# Reading a nanobody interface on a translation initiation factor

The nanobody covers a surface made of two helices, their neighbouring loops and a lysine- and arginine-rich stretch near the N terminus. The target is a translation initiation factor from an Elusimicrobiota bacterium, possibly just one domain of it. All structures and effects described here come from structure prediction, with no binding measured.

Target sequence: MRDKRAGLVAGAPKKRTQTEPVRVSFRRGGKGSGLTLVEKLPMHPAGKEELLKKFKKRLGVGGTVKLGVLELQGDHRAFVKTELEASGYKVKTIG

Starting nanobody: QVQLQESGGGLVQAGGSLRLSCAASGNIRSLILMGWYRQAPGKEREFVAAISRDGNTYYADSVKGRFTISRDNAKNTVYLQMNSLKPEDTAVYYCASEPGNYWGQGTQVTVSS

Predicted complex (target, then binder):
Amino acid sequence: MRDKRAGLVAGAPKKRTQTEPVRVSFRRGGKGSGLTLVEKLPMHPAGKEELLKKFKKRLGVGGTVKLGVLELQGDHRAFVKTELEASGYKVKTIG
Amino acid sequence: QVQLQESGGGLVQAGGSLRLSCAASGNIRSLILMGWYRQAPGKEREFVAAISRDGNTYYADSVKGRFTISRDNAKNTVYLQMNSLKPEDTAVYYCASEPGNYWGQGTQVTVSS
């Protein structure tokens, strides 16, 4: 007869700890263009893709995830800061 | 705030199957992704699978073809069907959601040979 061991829940992490705030900045391009950059977002790549889709839909702009950084067309620092803080992230706006 | 509660863990023989459940409650309208991570003793926590609100699925290479993630929107519950289980799948499985980085308490899965 084999030994059986029931699954037992050990203490789980309640929330991933941020070691630094999410950085939200704006990189200027030519002629009034530019990108809002979201860096240090502590989120799996799948989550970053889905968050980008949400932001693009809400703002009606283009964007991409590049090397873990969300890029959104235009200056949307205030919107992004508000959304991320509502989700419980610490955020630092640059600029 | 979001609360996540896992269930369905246990002891199973190699080649067997288990189905994990994760029920979400609280301010769930903000969630865009729910999924599973696992952590075996002495190893880093690793991504297993996730499903978006729109039904897009994501899998770690190590579980593709064996694990299936699904969602019951009426119950705000995500399921992980784990087939063809191997001893290497032994770990504590954690439900997680984004944004906000919410986690459940974990459920133990033990696969014996």

Numbering runs sequentially along each chain, with no antibody scheme. Each mutation is made in the nanobody and compared with the parent sequence, meaning the best design so far.

## Trial 1: L33F

L33 in CDR1 rests against A46 on a target helix. With phenylalanine, predicted binding is sharply reduced, and the nanobody cannot be placed reliably. The ring is probably too bulky this close to the helix.

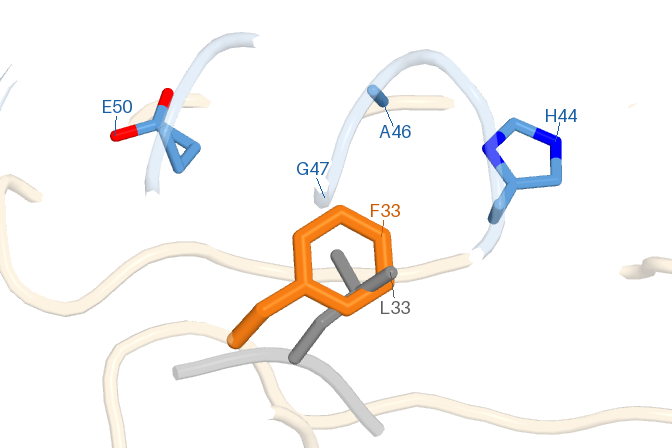
L33F beside target H44, A46, G47 and E50, with the old side chain gray, the new one orange and the target's residues blue. Only one of the repeated predictions is pictured each time, with dashes for its possible hydrogen bonds; some don't hold up in repeat predictions, and the text doesn't count them.

## Trial 2: Y58F

Framework residue Y58 lies against target A46 and hydrogen-bonds to target E50. Phenylalanine comes out far behind in the prediction. Its ring still meets A46, but the bond to E50 is gone. Since only the hydroxyl is removed, that hydrogen bond appears to matter a great deal.

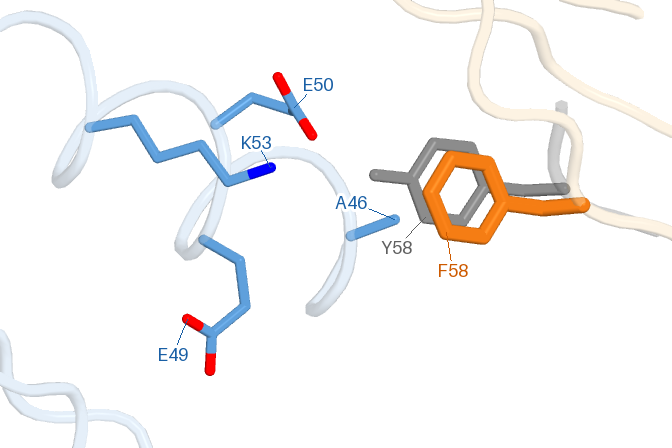
Y58F with target A46, E49, E50 and K53.

## Trial 3: D54G

D54 in CDR2 holds a negative charge near the target's equally negative E50. Glycine leaves predicted binding essentially unchanged, so the aspartate stays. G54 has no lasting contact; elsewhere, binder G100 gains a backbone hydrogen bond to target K15 while binder W103 loses its contact with that lysine. Any repulsion from E50 seems to cost little.

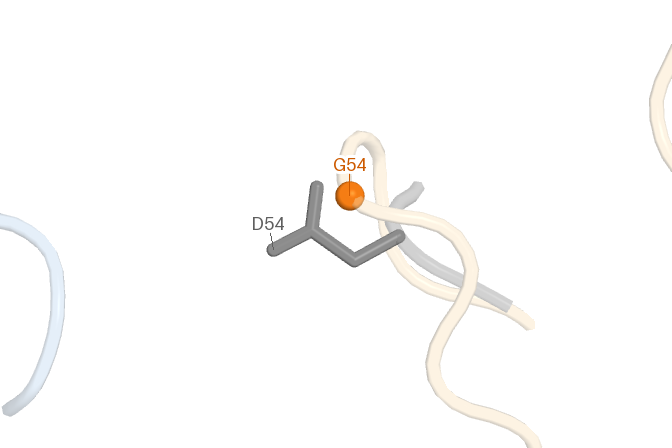
D54G, with no target residue near enough to draw.

## Trial 4: Y58R

Arginine replaces the tyrosine that touches target A46 and bonds to E50. Predicted binding falls steeply, and no dependable pose emerges. A positive charge might seem to suit E50, but it apparently cannot replace a hydroxyl held in place by a rigid ring.

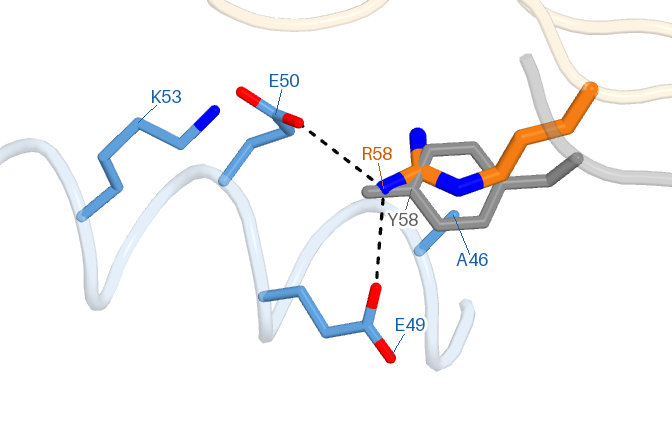
Y58R near target A46, E49, E50 and K53.

## Trial 5: Y58E

The same tyrosine, partner to target A46 and E50, becomes glutamate. This variant lands far behind in the prediction, with its placement uncertain. Besides losing the ring and the hydrogen-bond donor, it probably suffers repulsion from E50.

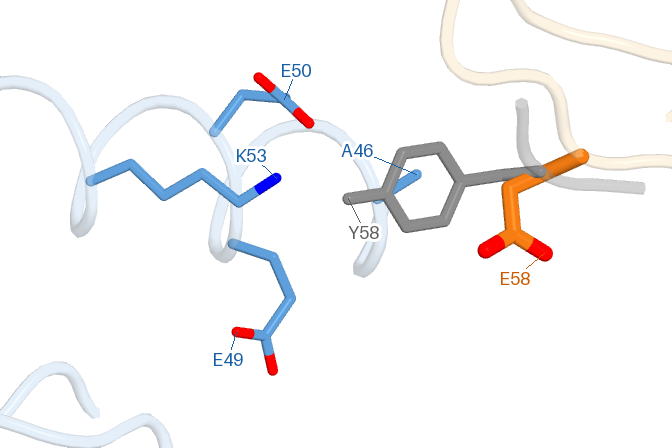
Y58E alongside target A46, E49, E50 and K53.

## Trial 6: I32N

I32 in CDR1 nestles against target E50 and L51. Asparagine reduces predicted binding. N32 only grazes E50 and no longer meets L51, and binder D54 is no longer close to E50. This patch of helix likely prefers a hydrophobic side chain to a polar amide.

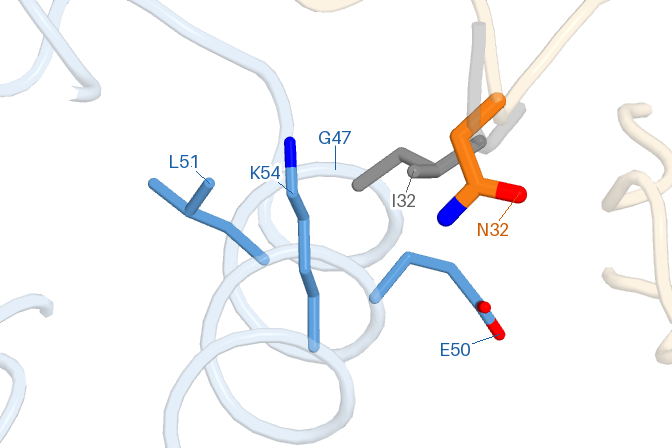
I32N with target G47, E50, L51 and K54.

## Trial 7: Y58Q

Glutamine takes the place of Y58 over target A46 and E50. Predicted binding is greatly reduced, and the complex has no well-defined arrangement. Glutamine can donate a hydrogen bond, so the donor's reach and the ring's packing presumably matter too.

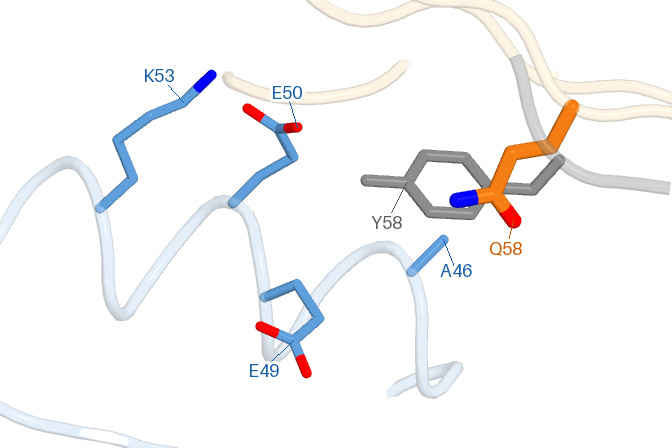
Y58Q beside target A46, E49, E50 and K53.

## Trial 8: Y102F

Y102 in CDR3 only brushes target S87. Phenylalanine finishes level with the parent sequence in the prediction and is not kept. F102 has no persistent target contact, which suggests that this hydroxyl, unlike that of Y58, does little.

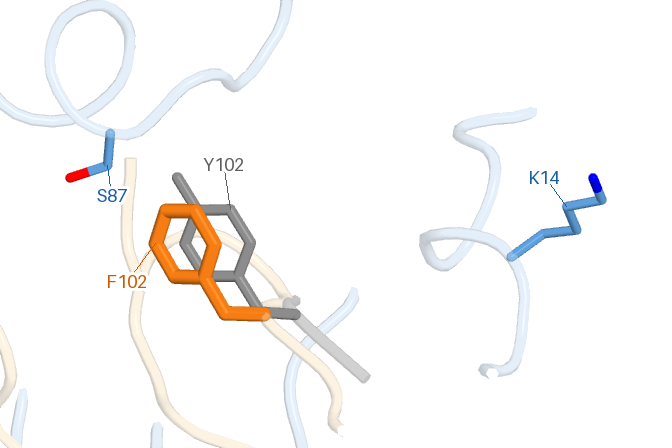
Y102F with target K14 and S87.

## Trial 9: Y102L

Leucine now replaces Y102 and its glancing contact with target S87. Predicted binding is about the same, and the tyrosine stays. The pose shifts, L102 settles against target P13 and K15, and binder N101 gains a hydrogen bond to target R16. The contacts do not explain why these additions bring no benefit.

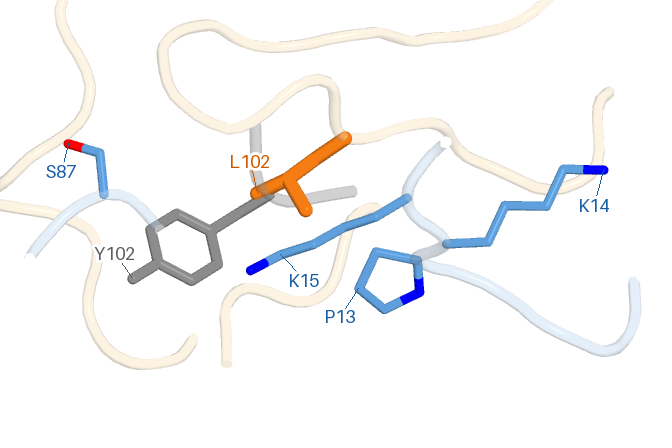
Y102L among target P13, K14, K15 and S87.

## Trial 10: Y58K

This mutation puts lysine where Y58 meets target A46 and E50. The prediction puts it far behind the parent sequence, with no trustworthy pose. As with arginine, a flexible cation seems a poor substitute for the phenol ring.

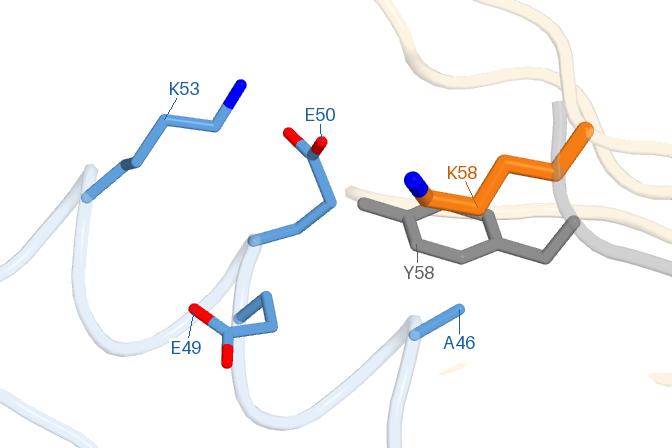
Y58K near target A46, E49, E50 and K53.

## Trial 11: P99Q

P99 in CDR3 sits against target S87 and Y89. Glutamine brings a large drop in predicted binding, and the nanobody's position becomes uncertain. Proline probably supplies both a compact packing surface and a restraint on the loop's shape, though this trial cannot separate the two.

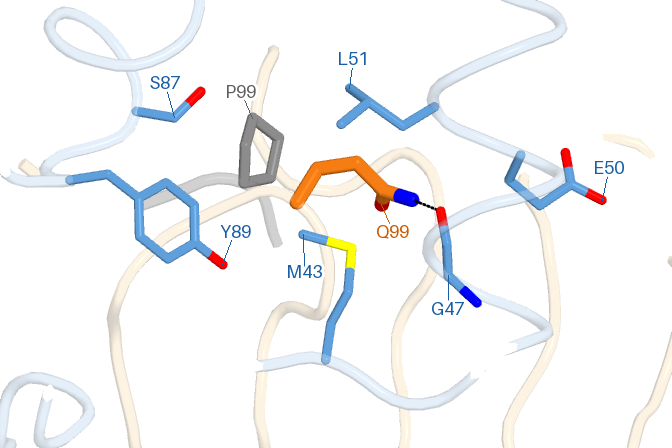
P99Q with target M43, L51, S87 and Y89 among the residues drawn.

## Trial 12: S30R

S30 in CDR1 has no regular contact with the target. With arginine, predicted binding is improved, and S30R joins the parent sequence. R30 reaches target A86 and forms a salt bridge with E83, despite lying near the target's positive K54. The longer side chain likely helps by spanning a gap that serine cannot.

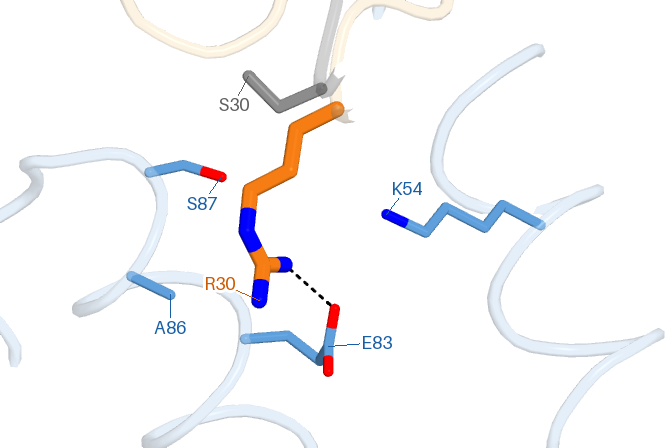
S30R with target K54, E83, A86 and S87.

## Trial 13: N101G

N101 in CDR3 leans on target R16. Glycine comes out ahead in the prediction and is carried forward. Main-chain hydrogen bonds now join binder G101 to target R16 and binder W103 to target K14. Removing the side chain plausibly lets the two backbones approach and pair.

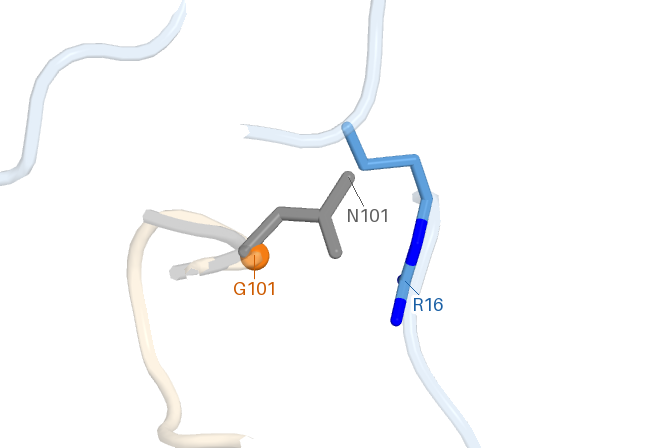
N101G beside target R16, with the old binder laid onto the new pose.

## Trial 14: G100W

G100 in CDR3 hydrogen-bonds through its backbone to target Y89. Predicted binding is reduced with tryptophan. W100 keeps that bond, touches target K15, R16, Q18, G88 and Y89, and bonds to the backbone of S87 and G88. However, binder G101 loses its pairing with R16, binder E98 trades its bond to Y89 for one to the backbone of target H44, and binder D54 is no longer near target E50. The bulky ring may disturb more valuable contacts than it adds.

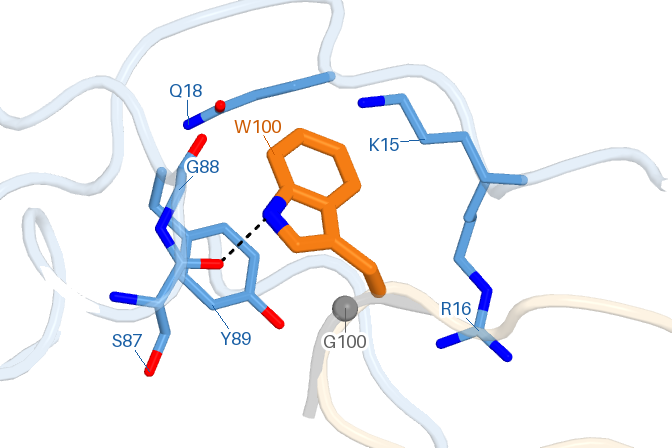
G100W among target K15, R16, Q18, S87, G88 and Y89.

## Trial 15: Y58L

In the current parent sequence, Y58 lies against target A46 and E50 and still hydrogen-bonds to the latter. Leucine trails by a wide margin in the prediction and yields no reliable pose. Hydrophobic character alone appears insufficient here.

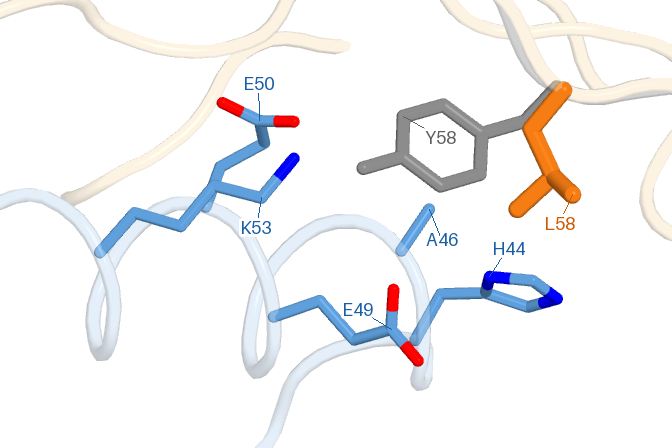
Y58L laid onto the earlier design's pose, with target H44, A46, E49, E50 and K53.

## Trial 16: R30K

R30 pairs with target E83, touches A86 and lies near K54. Predicted binding is practically unchanged with lysine, so arginine remains. K30 loses the E83 and A86 contacts and is still near K54. The contacts do not account for the tie, which cautions against crediting the gain from S30R to the salt bridge.

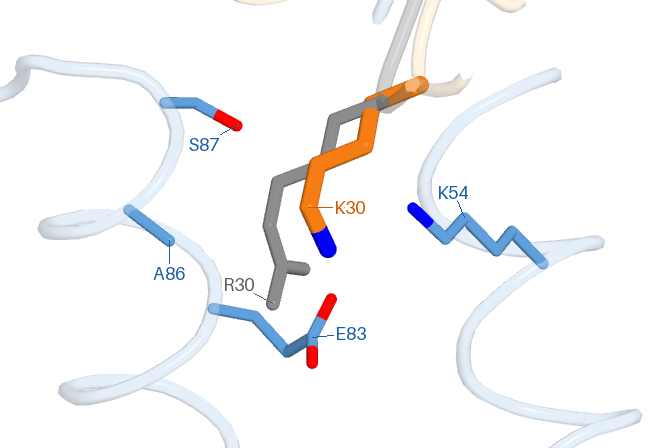
R30K beside target K54, E83, A86 and S87.

## Trial 17: G101T

G101 pairs its backbone with that of target R16. Threonine comes out behind in the prediction. T101 presses against R16 and hydrogen-bonds to the backbone of target P42, but the main-chain pairing is lost. As with asparagine, a side chain here seems to get in the way.

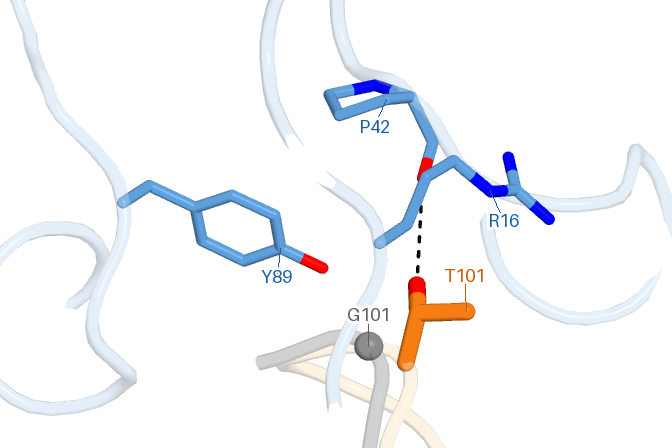
G101T with target R16, P42 and Y89.

## Trial 18: G100D

Aspartate replaces G100, whose backbone bonds to target Y89. Predicted binding improves, and the mutation is kept. D100 touches and hydrogen-bonds to target S87, while its backbone bonds to target K15. Binder P99 takes over the bond to Y89, and binder E98 loses contact with target M43. Binder R30 leaves target E83 and K54 and bonds to the backbone of A86. A small acidic residue probably fits where tryptophan is disruptive, and may suit the basic stretch nearby.

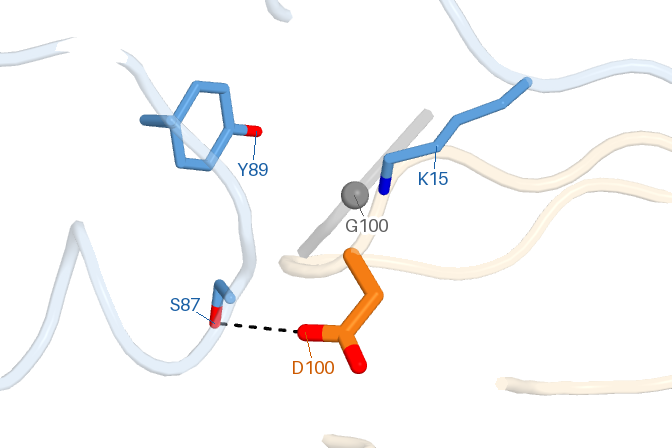
G100D with target K15, S87 and Y89.

## The resulting design

The best design carries S30R, N101G and G100D. It comes out far ahead of the start in the prediction, with a confidently modelled interface.

Final nanobody: QVQLQESGGGLVQAGGSLRLSCAASGNIRRLILMGWYRQAPGKEREFVAAISRDGNTYYADSVKGRFTISRDNAKNTVYLQMNSLKPEDTAVYYCASEPDGYWGQGTQVTVSS

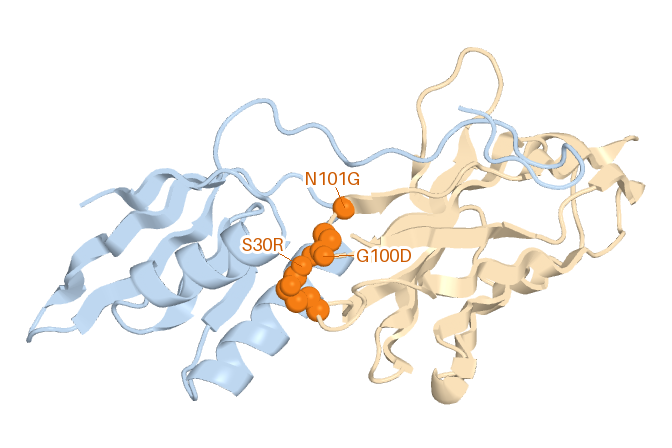
The final complex, with the target pale blue, the binder pale orange and the side chains that differ from the start as orange spheres.

## What this target wants from a binder

Against the target helix bearing A46, E50 and L51, the predictions favor tyrosine at binder position 58, where it supplies both a ring and a hydroxyl for E50. Phenylalanine, leucine, glutamine, glutamate, lysine and arginine all fare far worse. They also favor aliphatic residues at 32 and 33, over a polar amide at the former or an aromatic ring at the latter.

In CDR3, the preferred pattern is proline at 99 beside target Y89, aspartate at 100 for target S87, and glycine at 101, which appears to allow backbone pairing with target K14 and R16. A long basic side chain is favored at binder position 30, with arginine and lysine about equal. Binder positions 54 and 102 tolerate the mutations tried.

The predictions argue against bulk at 100 and against side chains at 101 that interrupt the backbone pairing, even when they add contacts of their own.